Mutating a nanobody against ribosomal protein uS10

The nanobody covered a surface made of a helix, a loop and a strand on small ribosomal subunit protein uS10 from Lachnoclostridium phytofermentans. That surface mixed hydrophobic and charged side chains with backbone groups available for hydrogen bonding. All structures and binding effects described here were computed, and only experiments could confirm them.

Target sequence: MANQVMRITLKAYDHHLIDASAGKIIETVKKTGSKVSGPVPLPTKKEIVTVLRAVHKYKDSREQFEQRTHKRLIDIIAPTQKTVDALSRLEMPAGVYIDIKMKAK

Starting nanobody, numbered sequentially like the target: EVQLVESGGGVVQPGGSLRLSCAASGFTFSSANMYWYRQAAGIERELIASITRDGSTTYVDSVKGRFTISRDNSENTMYLQMNSLRAEDTGLYYCTALIRRRLNPDTQRIRFYWGQGTLVTVSS

Structure prediction before any mutation:
């Protein structure tokens, strides 16, 4: 029994972009008749970026910015050729990193 | 222009071995996930093996332990080593690439590209 799963991993700094992209992928896959699981949000990766501000009165002025990497998983169960073709036609924002892996279930 | 050219197919006895090659051009091979599909007569194509750009591999149960997918990024070539071949392995074997292309600074497209196929026949 074919139990192939296409796993799409999305990453972005902007959660609005990642959620919109995930929705577009899911809608497209459903239109082709393939079953889809997700989007599953994964833990957000936080990075602290420290920027030294210009020193003009007192030294050691610092500012910290939090950069968050949002992550989503989408699994497509037993994708058909129609599903693969439909995904090949999607245009996605460049600010969303997309990785696609094929898995055995 | 993306091109995928399979080779290495042929006729082999059950229990025999073949090594398929997929020569790739027209894209950055080292950044692409690659796949082998096969198609028996009258059946839809099925994925049998995958290899990510970082070298992680996945196989369907029916070929696991018998087939080995590999890649040589310096030669822009993917391989499928097929051992312990069975009659049910007969079919047309396709090389597939998943390629990301920037359309403009703000958008990208993901496409699957397919080769023409190389025929593998396992018969006694």
């Amino acid at each position: 029994m074919a139990n192939q799963v296409m796993r799409i991993t999305l990453k972005a700094y902007d959660h609005h972009l990642i959620d919109a992209s995930a929705g577009k992928i899911i809608e497209t896959v459903k239109k082709t008749g393939s079953k889809v699981s997700g989007p599953v949000p994964l833990p957000t990766k936080k990075e602290i970026v420290t920027v030294l501000r210009a020193v003009h009165k007192y030294k050691d002025s610092r500012e910290q910015f939090e950069q968050r990497t949002h992550k989503r998983l989408i699994d497509i169960i037993a994708p058909t050729q129609k599903t693969v073709d439909a995904l090949s036609r999607l245009e996605m924002p460049a600010g969303v990193y997309i990785d696609i892996k094929m898995k055995a279930k | 222009e993306v091109q995928l050219v399979e080779s290495g197919g042929g006729v082999v006895q059950p229990g025999g071995s073949l090594r398929l090659s997929c020569a790739a051009s027209g894209f950055t091979f080292s950044s692409a996930n690659m796949y082998w599909y096969r198609q028996a007569a009258g059946i839809e194509r099925e994925l049998i093996a995958s290899i990510t750009r970082d070298g992680s591999t996945t196989y369907v149960d029916s070929v696991k332990g018998r087939f080995t997918i590999s890649r040589d990024n310096s030669e822009n070539t993917m391989y499928l080593q097929m051992n312990s071949l069975r009659a049910e392995d007969t079919g047309l074997y396709y090389c597939t690439a998943l390629i990301r292309r920037r359309l403009n600074p703000d958008t990208q497209r993901i496409r699957f590209y397919w080769g023409q196929g190389t025929l593998v026949t396992v018969s006694s």

On the target, the helix ran from about Gln81 to Arg89, the loop from Leu90 to Val96, and the strand from Tyr97 to Lys103. The binder's CDR1 and CDR2 loops met the strand, while CDR3 reached all three elements. Each variant was built on the best design so far and compared with it.

The first variant combined S31R, T58D and D106E, and when they were applied, predicted binding stayed about the same. Binder position 31 had no steady contact either way. Asp58 traded a hydrogen bond to the target's Met102 backbone for packing against Lys103. Binder Glu106 kept the backbone-to-backbone bond with target Ala94, which needs no particular side chain. The starting design was retained.

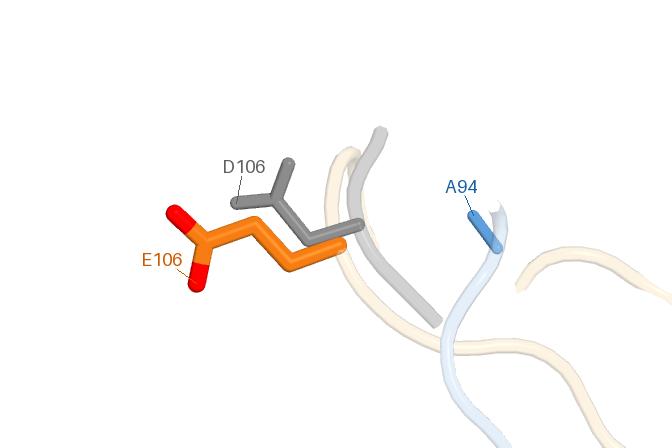
D106E beside target Ala94, with the old side chain in gray, the new one in orange and the target in blue. Each close-up shows one of several predicted models, with close polar atoms joined by dashes; a bond that most other predictions lack is treated as absent in the text.

S31R, L98Q and T107L together were expected to weaken binding greatly. The binder's Leu98 had rested against target Ile100, while its Thr107 had only grazed the target loop. The variant could not be placed reliably on the target, so no contacts explained the loss.

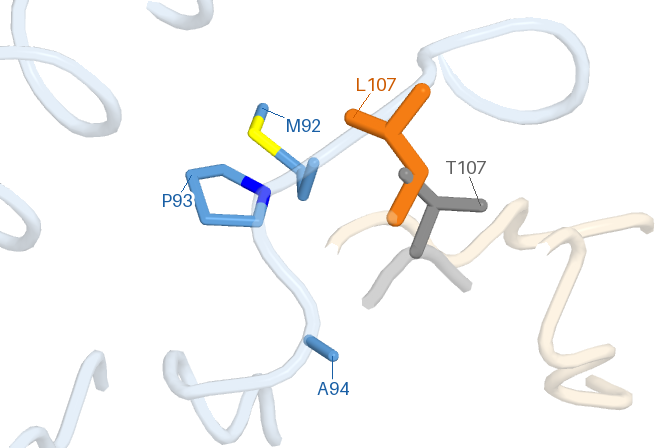
T107L near target Met92, Pro93 and Ala94.

Due to R53Y, L98V and Q108E, the modelled interaction was undermined, again without a dependable structure. Binder Arg53 had hydrogen-bonded to target Tyr97, and binder Gln108 to the backbone of target Pro93 and Val96. Glutamate cannot donate hydrogen bonds as glutamine does, which may have contributed, but its effect was not isolated.

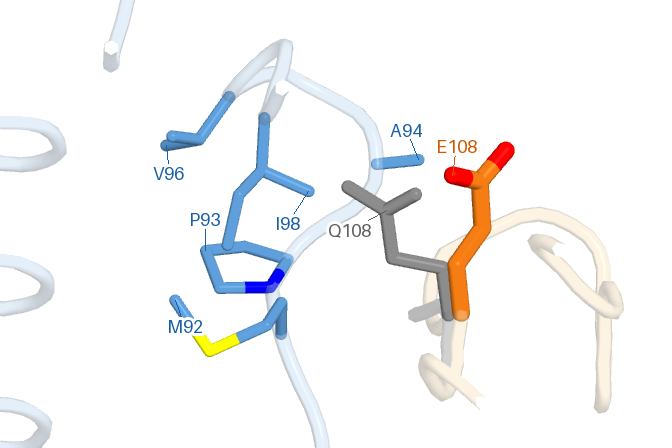
Q108E with target Met92, Pro93, Ala94, Val96 and Ile98.

The predicted consequence of N33H, T58D and T107L was stronger binding. Where the binder's Asn33 had hardly reached the strand, His33 hydrogen-bonded to target Asp99 and lay against Lys101, as a polar ring is well suited to do. Binder Tyr35 moved its backbone bond from target Ile100 to Met102. The new Asp58 and Leu107 made only glancing contact, so histidine was a plausible but unproven source of the gain. This became the best design so far.

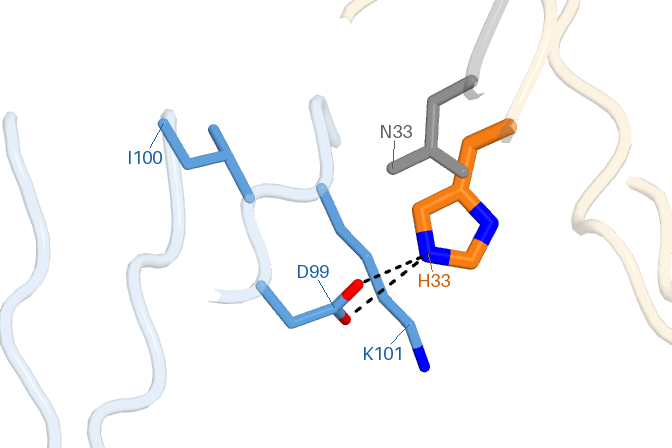
N33H beside target Asp99, Ile100 and Lys101.

When H33N, R53S and I110V were applied, computed binding weakened. Binder Asn33 bonded to target Tyr97 and Asp99 but lacked the ring's packing on Lys101, and binder Ser53 lost arginine's links to Tyr97 and Asp99. The shorter Val110 still reached target Ile98 but no longer Ile100. Thinner packing along the strand may have been the cost.

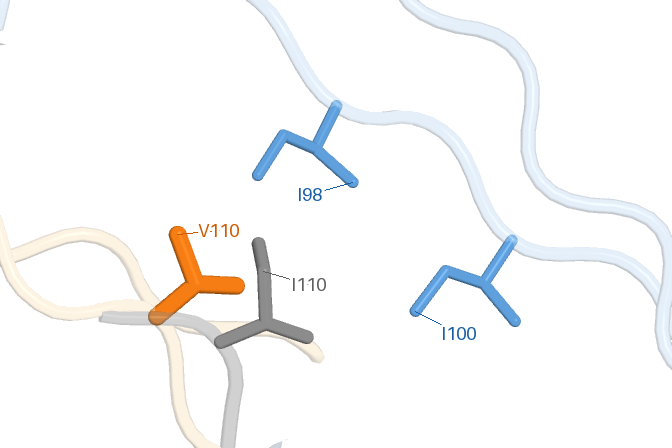
I110V with target Ile98 and Ile100.

The estimate for Y59L, L107F and Q108M was essentially unchanged binding, and they were not kept. Binder position 59 lost only a marginal contact. The new Phe107 lay against target Glu91 and Pro93, while binder Met108 kept the backbone bond to target Met92 but lost glutamine's other contacts. The gain and the loss may have offset each other.

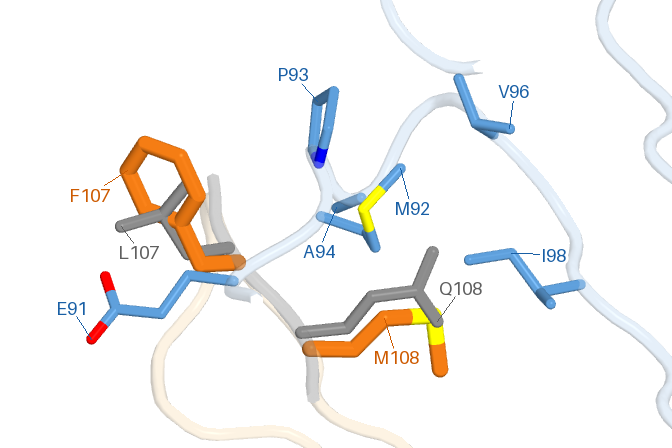
Q108M and L107F along target Glu91 to Ala94, with Val96 and Ile98.

With H33Y, R53S and L107T, the predicted interaction was weakened. Binder Tyr33 hydrogen-bonded to target Tyr97 and Asp99, the partners that position 53 gave up, but did not pack against Lys101. Binder Thr107 remained peripheral. The whole nanobody shifted and its Tyr35 lost hold of target Met102, making it hard to blame any single mutation.

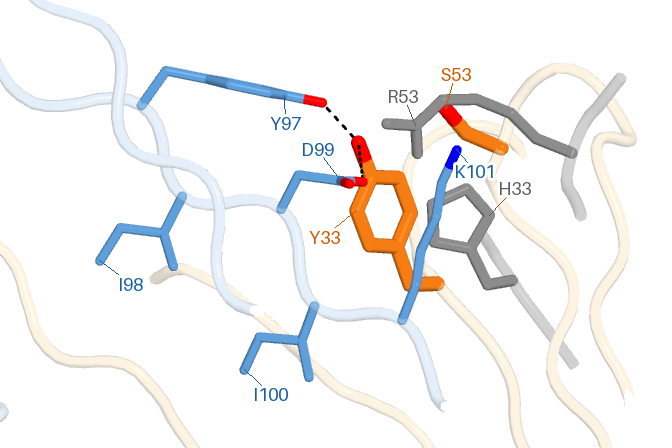
H33Y and R53S beside the target strand from Tyr97 to Lys101.

The computed consequence of H33D, Q108M and R109W was much weaker binding, with no trustworthy placement of the binder. Judging from the earlier contacts, Asp33 would have brought a negative charge near target Asp99, and Trp109 could not have replaced arginine's salt bridge to target Glu91. Poorer charge matching was therefore a possible cause.

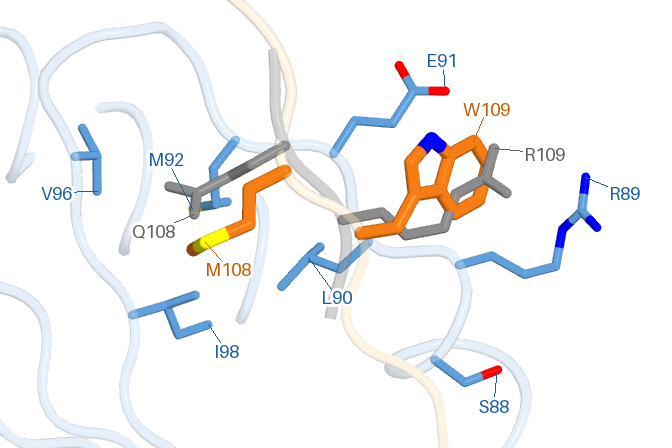
Q108M and R109W with target Ser88 to Met92, Val96 and Ile98.

When H33N, L107V and Q108F were introduced, predicted binding fell. Binder Val107 touched target Glu91, and binder Phe108 spread over the loop and Ile98, though without glutamine's side-chain hydrogen bonds. On the strand, position 33 stopped packing against target Lys101, and binder Arg53 lost its salt bridge to Asp99. The added hydrophobic contact apparently did not make up for the combined losses.

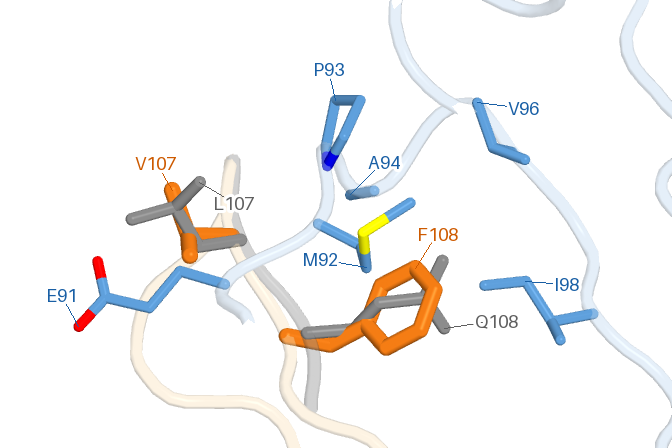
Q108F and L107V against target Glu91 to Ala94, Val96 and Ile98.

T52F, L98Q and D106E were expected to strengthen binding. Binder Thr52 had made no steady contact, whereas Phe52 reached target Lys101, whose long hydrocarbon stem suits an aromatic face. Binder Gln98 kept the packing against target Ile100 and added a hydrogen bond to its backbone, while position 106 held Ala94 as before. The binder's Ser50 and Asp58 also gained bonds to the backbone of target Met102 and Ala104, respectively. A fuller grip on the strand probably explained the gain, and all three mutations were carried forward.

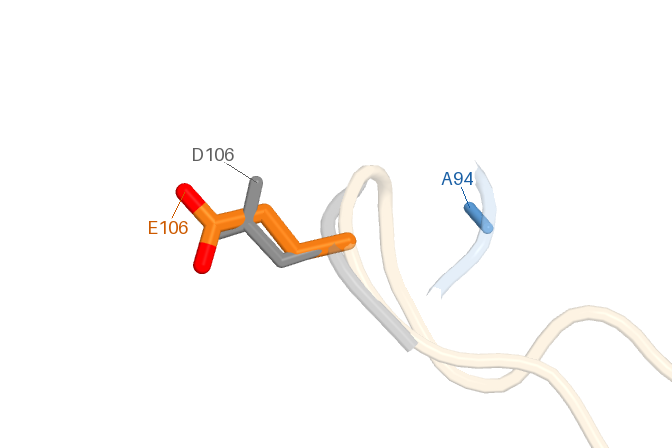
D106E next to target Ala94.

Under Y35V, Q98M and Q108Y, the modelled interaction was largely undisturbed, and the best design so far stood. The binder's Val35 and Met98 packed against the strand but could not reproduce the side-chain bonds to the backbone of target Met102 and Ile100. Binder Tyr108 covered the loop and bonded to the backbone of target Val96 and Ile98, perhaps compensating.

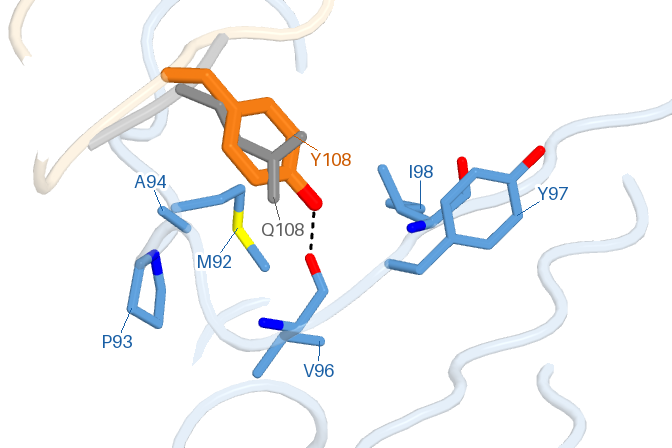
Q108Y with target Met92 to Ala94 and Val96 to Ile98.

The predicted consequence of R53S, I99V and R111K was strengthened binding, and this variant became the best design so far. The mutated residues did little to explain it. Binder Ser53 gave up the hydrogen bond to target Tyr97 and the salt bridge to Asp99, binder Val99 had no steady contact, and Lys111 touched target Ser88 just as arginine had. The benefit may have been indirect, since the binder's Gln108, Ile110 and Phe112 gained contacts with target Ala94, Ile98 and Ser88, respectively.

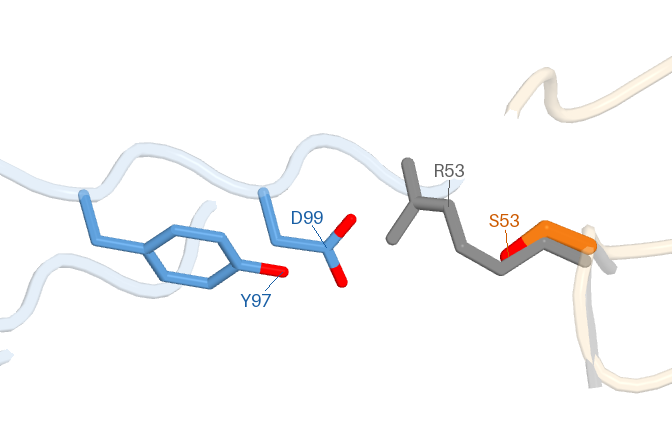
R53S near target Tyr97 and Asp99.

When Y35M, D58E and L107N were applied, computed binding dropped sharply. Binder Glu58 gained a salt bridge to target Lys103, and position 107 stayed marginal. However, binder Met35 lacked the hydroxyl for bonding to the target's Met102 backbone, and CDR3 lost packing against target Ala94 and Ile98. Since valine at position 35 had been tolerated in other company, the loss probably reflected the combination.

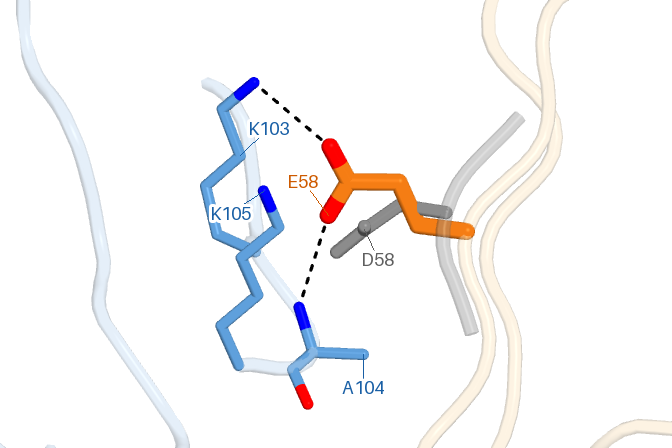
D58E beside target Lys103, Ala104 and Lys105.

The expectation for Y59V, R100F and R109Y was weaker binding. Binder position 59 only skimmed the target either way. Phe100 lost the bond that the binder's arginine had donated to the backbone of target Ile98. Binder Tyr109 leaned on target Arg89 instead of touching Ser88 and pairing with Glu91, and losing that charge pair was a likely contributor.

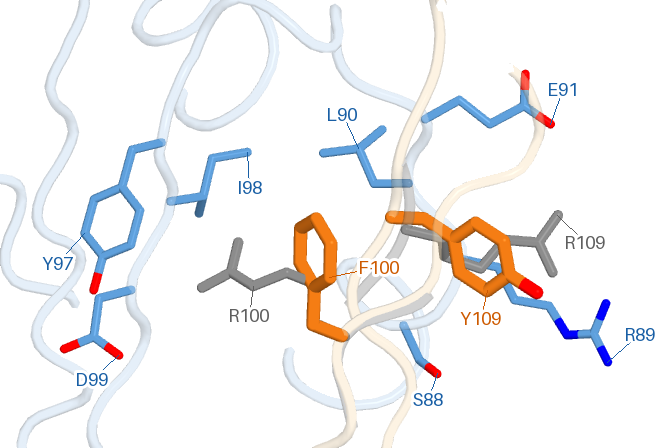
R109Y and R100F with target Ser88 to Glu91 and Tyr97 to Asp99.

Due to F52L, R109N and F112R, the predicted interaction was undermined. Binder Leu52 still met target Lys101, but Asn109 exchanged the salt bridge with target Glu91 for a bond to the Ser88 backbone. Binder Phe112 had nestled among target Val84, Ile100 and Met102. Arginine there missed Ile100 and put a charge on a hydrophobic patch, probably a poor fit.

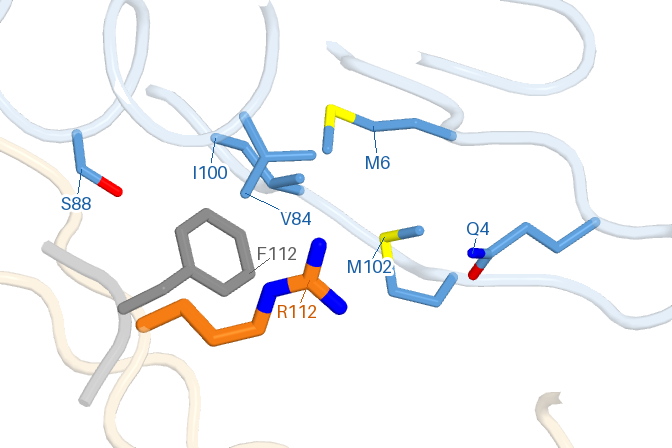
F112R among target Gln4, Met6, Val84, Ser88, Ile100 and Met102.

The computed consequence of H33N, E106D and K111R was roughly preserved binding, and these reversions were not adopted. Binder positions 106 and 111 kept their contacts. Asn33 replaced histidine's contacts with target Asp99 and Lys101 by a bond to the Ile100 backbone. Histidine thus seemed dispensable here, perhaps because binder Phe52 now covered Lys101.

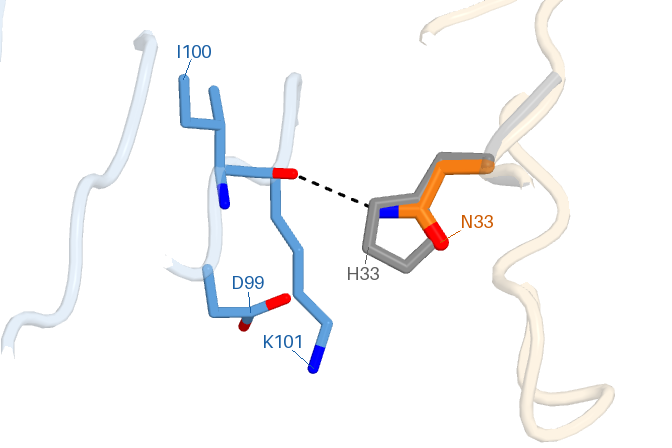
H33N beside target Asp99, Ile100 and Lys101.

When F52S, R102P and L107R were made, modelled binding weakened greatly. Binder Arg107 formed a salt bridge with target Glu91, but the small Ser52 scarcely reached target Lys101, and the binder's His33, Ser50 and Asp58 also lost contacts along that stretch. Binder Pro102 made no steady contact and might have constrained CDR3. The new charge pair apparently could not offset a looser hold on the strand.

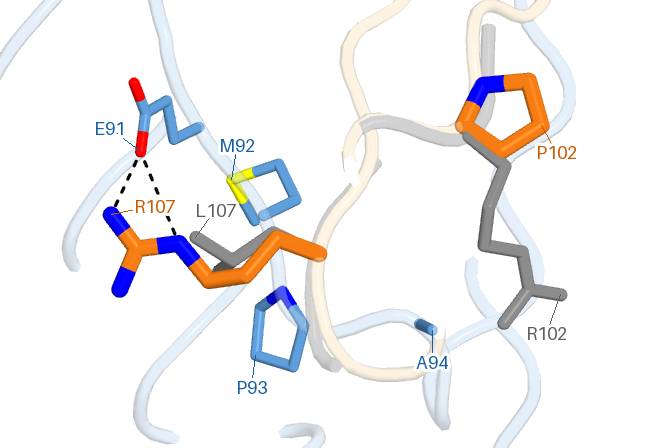
L107R and R102P near target Glu91, Met92, Pro93 and Ala94.

R100L, E106L and Q108W were expected to leave binding about the same, and were not carried forward. Binder Leu100 lost the bond to target Ile98, suggesting that it was not essential. Even leucine at position 106 preserved the backbone bond to target Ala94. Binder Trp108, whose ring can donate a hydrogen bond, kept the links to the loop backbone and packed against target Met92 and Ile98.

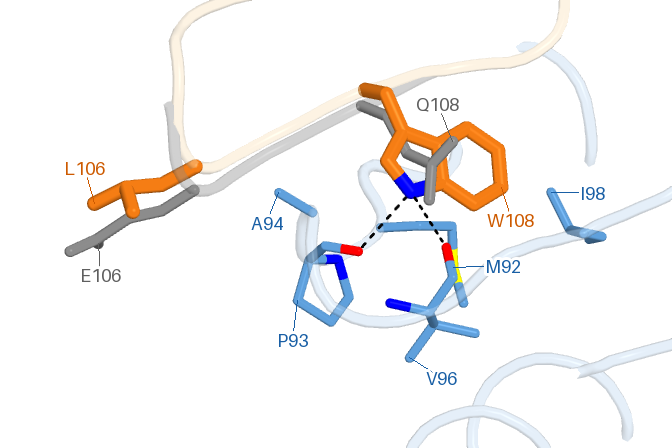
Q108W and E106L with target Met92, Pro93, Ala94, Val96 and Ile98.

Due to F52E, P105Y and F112N, the predicted interaction was severely undermined. Binder Glu52 formed salt bridges with target Lys101 and Lys103, and position 105 still only brushed Ala94. The small, polar Asn112 gave up phenylalanine's packing against target Val84, Ile100 and Met102. Uncovering that patch probably cost more than the salt bridges returned, since surface charges are already well satisfied by water.

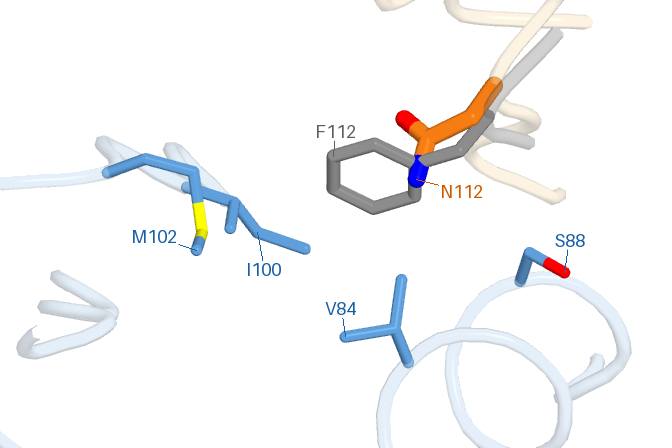
F112N with target Val84, Ser88, Ile100 and Met102.

The best design overall carried N33H, T52F, R53S, T58D, L98Q, I99V, D106E, T107L and R111K. It was predicted to bind far better than the starting nanobody, and its interface was modelled with confidence.

Final sequence: EVQLVESGGGVVQPGGSLRLSCAASGFTFSSAHMYWYRQAAGIERELIASIFSDGSTDYVDSVKGRFTISRDNSENTMYLQMNSLRAEDTGLYYCTAQVRRRLNPELQRIKFYWGQGTLVTVSS

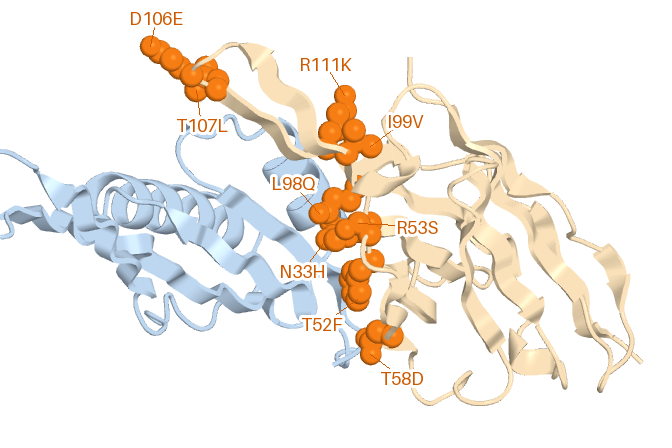
The final complex, with the target in pale blue, the binder in pale orange and the side chains that differ from the start as orange spheres.

The predictions favored a binder that followed the target's backbone with hydrogen bonds while covering the nonpolar surfaces beside it. Along the strand, this meant donors such as the binder's Tyr35, Ser50 and Gln98, with rings at positions 33 and 52 against target Lys101. In CDR3, it meant a large hydrophobic residue, Phe112, on target Val84, Ile100 and Met102, with isoleucine at position 110 spanning target Ile98 and Ile100, and a positive side chain at position 109 facing target Glu91. Binder position 108 held the loop with glutamine, and variants carrying methionine, tyrosine or tryptophan there could do about as well. Position 106 worked through its backbone and accepted varied side chains.

The predictions disfavored variants that made binder position 112 polar, removed the arginine at 109, put serine or glutamate at 52, or placed an acid at 33 or 108. New salt bridges did not rescue variants that also lost packing. Because the mutations always came in groups, each of these preferences remained an inference about combinations.